Researcher: The target is an HXXEE domain-containing protein from Actinomycetes.

Target sequence: MKVRGPALLFAAWAIHDIEEALTFPAACNDMADRTGIEYLRISQRQSWIAIGIMGVIVGAACWRGQRTGGQSRLYRATLAGLEAHVYTHLAASIARRGYTPGAVTAVPAMLPGAIAARKELQRSNTPLRTQDFIRGTCLLIPSAIMSHALATLGKRSALRLSDSVHS

Starting minibinder: SPLAFFASLYFLWLKPVGVSFADMEEKARRAREGAPPEERRRLEDDITDSLLFILVGFLFFSVMYLFFKKYFPELFRQ

Backbone model:
Amino acid sequence: MKVRGPALLFAAWAIHDIEEALTFPAACNDMADRTGIEYLRISQRQSWIAIGIMGVIVGAACWRGQRTGGQSRLYRATLAGLEAHVYTHLAASIARRGYTPGAVTAVPAMLPGAIAARKELQRSNTPLRTQDFIRGTCLLIPSAIMSHALATLGKRSALRLSDSVHS
Amino acid sequence: SPLAFFASLYFLWLKPVGVSFADMEEKARRAREGAPPEERRRLEDDITDSLLFILVGFLFFSVMYLFFKKYFPELFRQ
């Protein structure tokens, strides 16, 4: 297989989501402070766990893209979804007139990586279709929710350890 | 309830992403009937991607089940 898109997409995602992981807890903690809803708080550890889980999913999709020459439905859905979600970062930043988690790398890293991968498919006469974007939305949103839910389940274990130390 | 779990998996996940067991079965049948090597590979790749979508969906609903059972146990009272 001679496609480069899967590797570029994964690298771009990793750069972008590392920024997101580093900045997401502060945004959640600020929202918890402003609303009084303590459920919104997350730790830096929870963010890294969630990104790791997402990395398995995105990595599996990119692996499928590599093995199928970019034709895997899972890869194409992930590619379409990742490109599309950049625009949600931009819209959120414009709406807030300020920084949102992941906004700095969304344009210079995530978007170029996604566009390069998409153009590779166009050059091979297998462009992304509307169905890929639908599947991408259906894949990425639940995957992000699952990743954070699983990270939250891990938080309960850390909390119990803290209780046992408190004497 | 197992019925609610599998109904959720089908209607909320498999149907919107376009995964069909009938389509997967047809692709498997075509591959068994001596399809040319290139066609067989494509059919197997398509089946693999469908299985991965099912796996992700199954994991999602399983994690959500465990999450709600742990944090909202009142929803599971009999």

Modeller: All structures and binding changes here are computed predictions, not laboratory measurements.

Researcher: What does L52I do to the binder?

Modeller: It is predicted to be tolerated, with no gain. Isoleucine rests against the target's Arg64 and Leu74 just as leucine does, so either shape seems to fit. The baseline keeps Leu52.

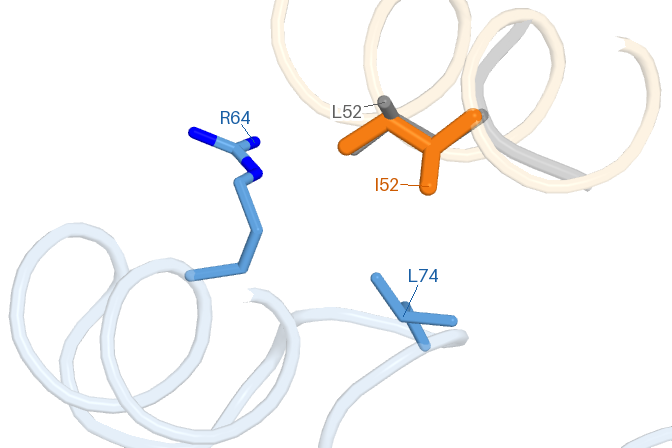
L52I beside Arg64 and Leu74, with the old side chain gray, the new one orange and target residues blue. These views use one predicted model apiece and draw its polar contacts as dashes; only those that persist from model to model count as bonds in the text.

Researcher: And D49W/L66V?

Modeller: Predicted affinity decreases sharply, and both are dropped. The binder's Asp49 forms a salt bridge with target Arg64 and hydrogen bonds to Ser72 and the Arg73 backbone, while binder Leu66 only grazes Leu153. The variant cannot be placed reliably, but a bulky, uncharged tryptophan in that polar site is the likelier cause.

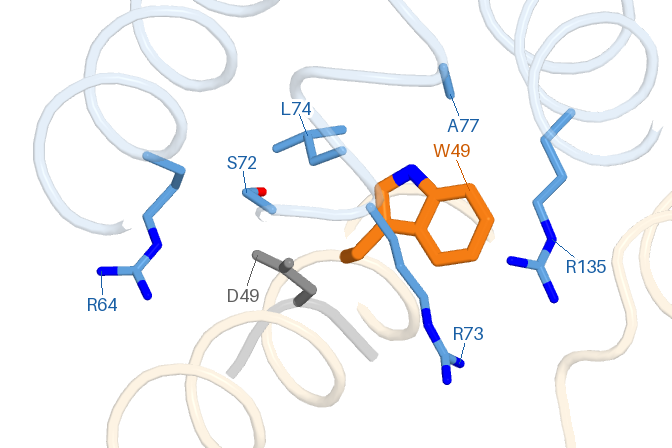
D49W with target Arg64, Ser72, Arg73 and Leu74.

Researcher: What about W13F/S50D/K70R?

Modeller: This is predicted to be advantageous and becomes the baseline. Asp50 turns serine's hydrogen bond to target Arg73 into a salt bridge. Phe13 keeps tryptophan's contacts with target Leu139 and Pro142 but loses Cys138. Arg70, like lysine, touches target Leu153, though near the like-charged Arg156 and Arg160. The binder's Phe53 also reaches Leu139. The salt bridge plausibly helps, but no mutation is tested separately.

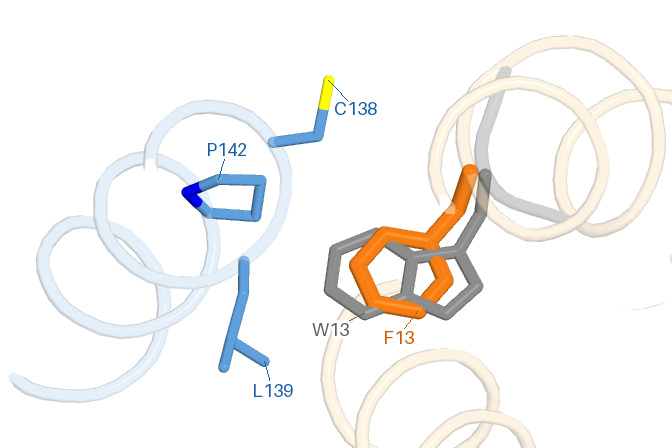
W13F with target Cys138, Leu139 and Pro142.

Researcher: How does D49G fare?

Modeller: It is predicted to destabilize the complex severely, leaving no trustworthy binding arrangement. Glycine has no carboxylate to offer the target's Arg64, Ser72 and Arg73, and it favors helices poorly. This single mutation points to Asp49 as an anchor, and the aspartate stays.

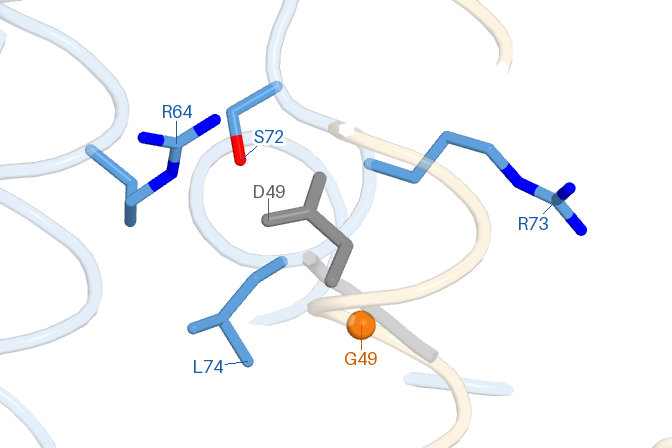
D49G with target Arg64, Ser72, Arg73 and Leu74.

Researcher: And P16L?

Modeller: Predicted affinity increases greatly, so Leu16 joins the baseline. Both proline and leucine touch target Cys138, and the binder's Phe13 actually loses Leu139 and Pro142, so the contacts don't explain the gain. Leucine may steady the first helix by restoring the backbone NH that proline lacks.

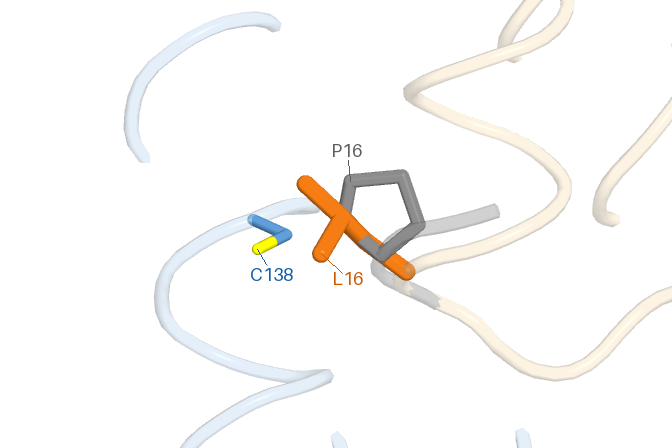
P16L beside target Cys138.

Researcher: What happens with M64F?

Modeller: It is predicted to be harmless but no better. In the binder's third helix, Met64 touches target Ile145, and phenylalanine adds Pro142 and Met146. However, binder Phe60 trades Ile145 for Ser143, and Val56 loses Leu139. The ring seems to redistribute the packing without improving it, and Met64 stays.

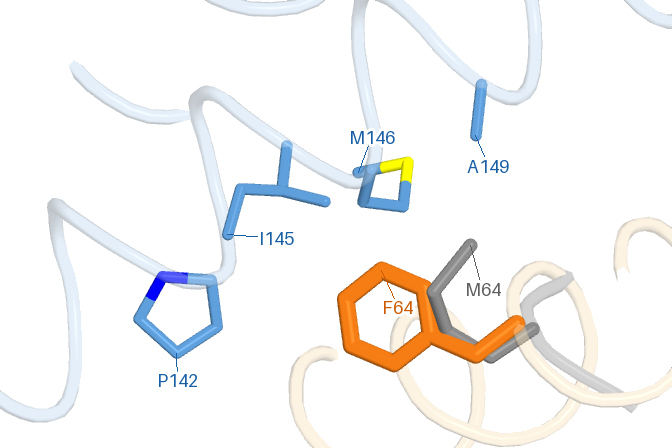
M64F with target Pro142, Ile145, Met146 and Ala149.

Researcher: How about D49S/R70Q?

Modeller: That pair is predicted to be very damaging and is discarded. Ser49 hydrogen bonds to the backbone of target Leu74, but aspartate's network is gone, and the binder's Asp45 and Thr48 lose contacts with Arg64. Gln70 keeps target Leu153 and loses Arg156. Given the glycine result, I suspect mainly the missing carboxylate.

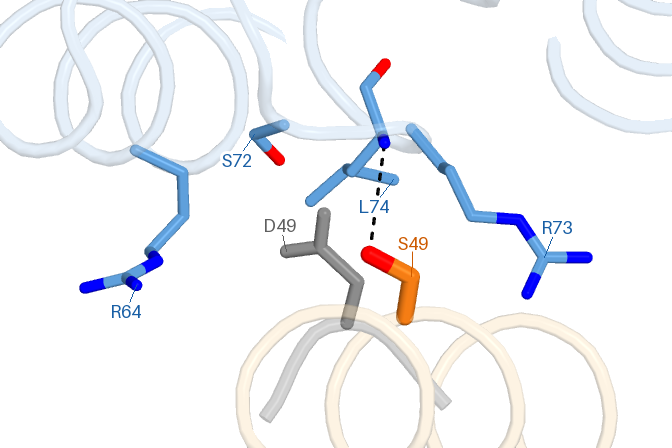
D49S with target Arg64, Ser72, Arg73 and Leu74.

Researcher: And D49N/F53H/F67I?

Modeller: Predicted affinity decreases steeply, and none is kept. No dependable structure emerges, so I can only reason from the baseline. Asparagine has aspartate's shape but cannot form the salt bridge to target Arg64. Histidine brings polarity where Phe53 meets target Arg73, Leu74 and Leu139, and isoleucine removes the ring lying against Ala149, Thr152 and Leu153. Any could contribute.

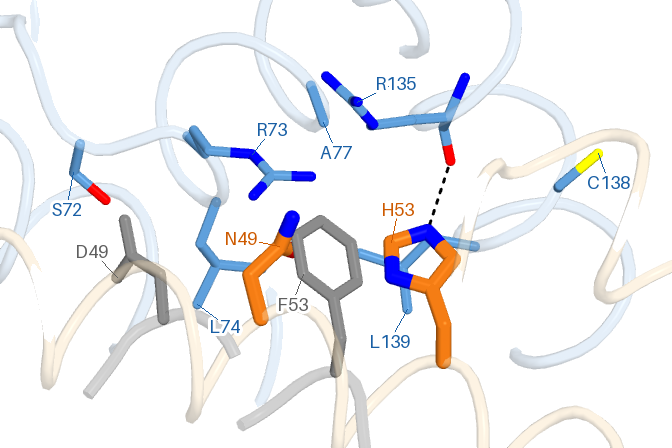
F53H and D49N with target Ser72, Arg73, Leu74 and Leu139.

Researcher: What does F13Y/V17A/V63F do?

Modeller: It is predicted to be harmful, so the baseline holds. Tyr13 touches target Cys138 as phenylalanine does. Ala17 keeps the backbone hydrogen bond to target Arg135 but loses valine's packing there. Phe63 meets the same target residues as valine, Met146, Ala149 and Leu150, yet binder Phe67 and Arg70 lose contacts. The larger ring may push that end of the helix away.

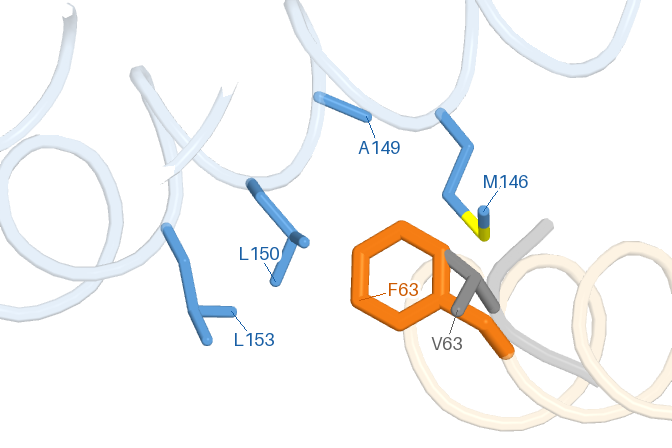
V63F with target Met146, Ala149, Leu150 and Leu153.

Researcher: And F11R/V63T?

Modeller: These are predicted to stabilize the complex, and both enter the baseline. Binder position 11 has no lasting target contact as either phenylalanine or arginine. Threonine, about valine's size, keeps target Met146 and Leu150 but loses Ala149. The contacts offer no clear explanation, and the credit could belong to either mutation.

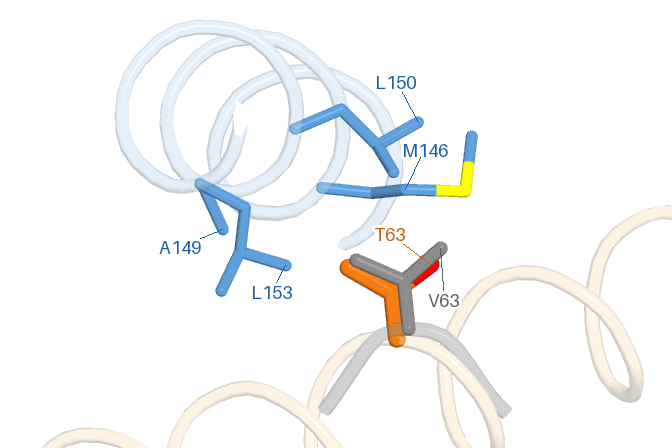
V63T with target Met146, Ala149, Leu150 and Leu153.

Researcher: What about R41A/R70Y?

Modeller: Predicted affinity is about unchanged, and neither is adopted. Binder position 41 makes no consistent contact before or after. Tyr70 replaces a like-charge pairing with a hydrogen bond to target Arg156, but gives up Leu153. Those effects may cancel.

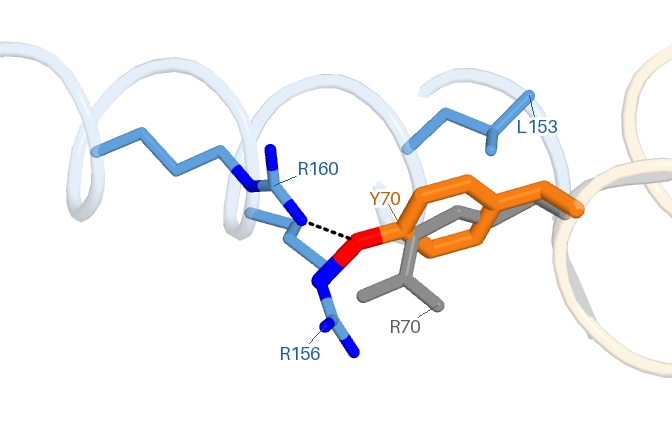
R70Y with target Leu153, Arg156 and Arg160.

Researcher: How does D46Q/T48H/M64W come out?

Modeller: It is predicted to destabilize the complex greatly and is set aside. Gln46 keeps the backbone hydrogen bond to target Arg73 but loses aspartate's salt bridge. His48 only brushes Arg64, which threonine sits against. Trp64 still touches target Ile145, while binder Val56, Phe60 and Phe67 each lose hydrophobic contact, perhaps through crowding. The blame cannot be divided.

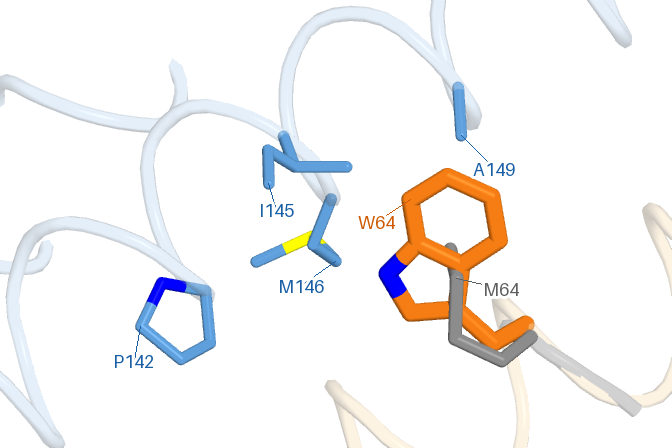
M64W with target Pro142, Ile145, Met146 and Ala149.

Researcher: And T63Q/R70E?

Modeller: Predicted affinity decreases, so the baseline stands. Glu70 turns the like-charge pairing with target Arg156 into a salt bridge, but the longer, polar Gln63 loses Met146 and keeps only Leu150. Either that packing matters more, or the salt bridge is worth little.

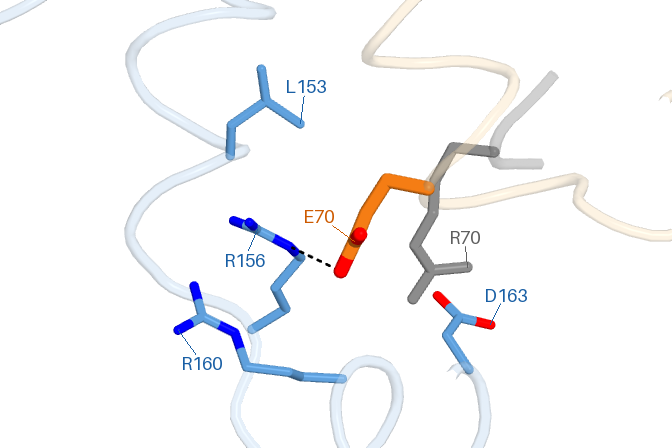
R70E with target Leu153, Arg156, Arg160 and Asp163.

Researcher: What about D46H/F67I?

Modeller: The pair is predicted to be tolerated, without benefit, and is not carried forward. His46 swaps the salt bridge with target Arg73 for a hydrogen bond and packing. Ile67 keeps target Ala149 and Leu153 but loses Thr152. Both positions look adaptable, which suggests F67I is not the main problem in D49N/F53H/F67I.

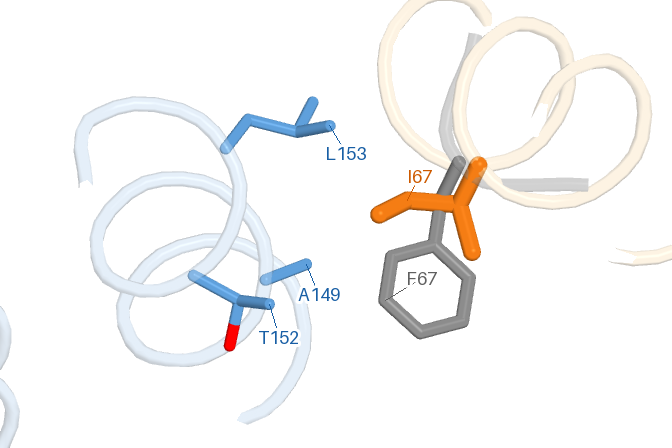
F67I with target Ala149, Thr152 and Leu153.

Researcher: And G18R/F53L/R70E?

Modeller: This is predicted to be damaging, and none is retained. The binder's loop residue Gly18 skims target Arg73 and Arg135. Arginine there finds no stable partner and may be repelled, while neighboring Leu16 and Val17 lose their hold on Cys138 and Arg135. Leu53 keeps target Leu74 and Leu139 but loses Arg73. Glu70 forms salt bridges with Arg156 and Arg160, again with no net gain.

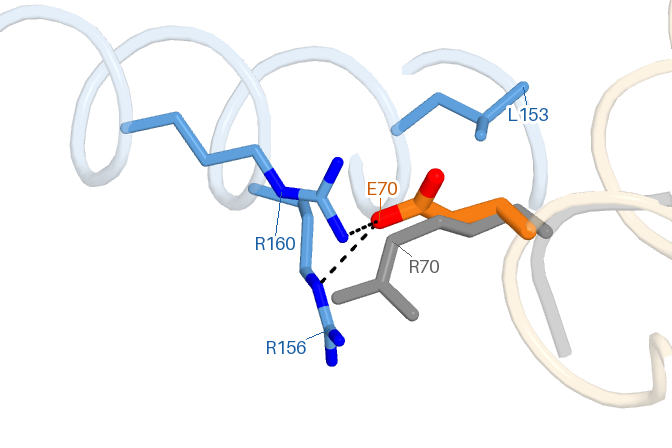
R70E with target Leu153, Arg156 and Arg160.

Researcher: What does D49G do on the current baseline?

Modeller: Again it is predicted to be very harmful, and Asp49 stays. Glycine makes no lasting target contact, binder Asp45 and Leu52 lose contacts with Arg64, and Phe53 loses Arg73. The aspartate appears to hold its neighbors in place too.

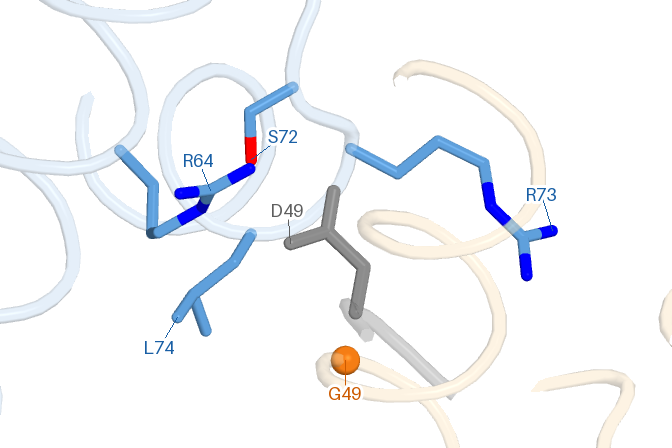
D49G with target Arg64, Ser72, Arg73 and Leu74.

Researcher: And G18K/D49E/R70D?

Modeller: Predicted affinity decreases markedly, and the baseline is unchanged. Glu49 preserves aspartate's interactions and adds a hydrogen bond to the target's Leu74 backbone, though its extra length might shift the helix. Asp70 keeps target Leu153 and trades packing against Arg156 for a backbone hydrogen bond. Lys18 finds no partner, and binder Leu16 and Val17 lose their contacts, as with G18R. A positive charge in that loop is suspect, but is never tested alone.

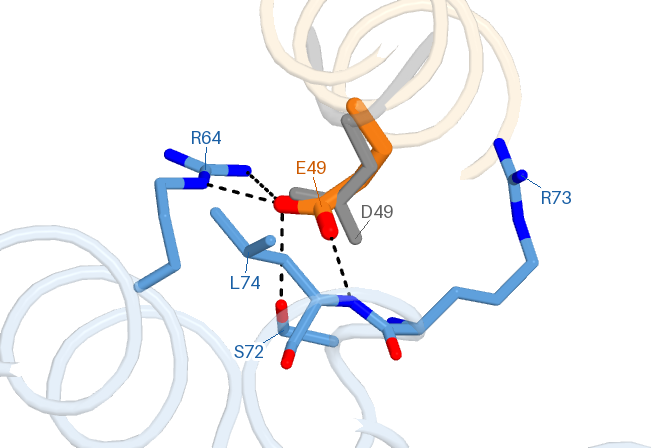
D49E with target Arg64, Ser72, Arg73 and Leu74.

Researcher: Which design is best overall?

Modeller: The one carrying F11R/W13F/P16L/S50D/V63T/K70R. Its interface is modelled with confidence, and its predicted binding is far better than the starting design's.

Final sequence: SPLAFFASLYRLFLKLVGVSFADMEEKARRAREGAPPEERRRLEDDITDDLLFILVGFLFFSTMYLFFKRYFPELFRQ

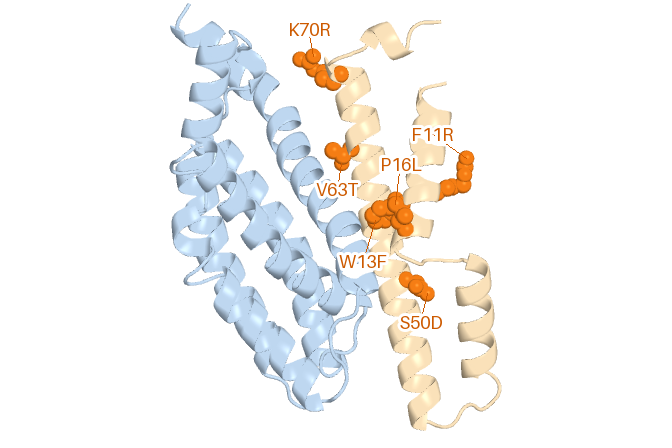
The final complex, with the target pale blue, the binder pale orange and side chains that differ from the start as orange spheres.

Researcher: What does this target want from a binder?

Modeller: The predictions favor a long helix with an acidic patch followed by a hydrophobic face. Binder Asp49 is the anchor, engaging target Arg64, Ser72 and Arg73, and every variant replacing it fares far worse. Asp45, Asp46 and Asp50 add salt bridges to those arginines, though histidine can serve at 46.

Further along, binder Leu52, Phe53, Val56, Phe60, Met64 and Phe67 cover target Leu74 and the helix from Leu139 to Leu153, with conservative swaps tolerated at 52, 64 and 67. Position 63 seems to suit a compact side chain such as threonine. In the first helix, leucine is strongly favored over proline at 16, beside target Cys138.

Above all, the predictions argue against replacing Asp49. Less certainly, since these mutations come only in combinations, they disfavor large side chains at 63, tryptophan at 64, positive charge at 18 and acids at 70, even where a new salt bridge forms.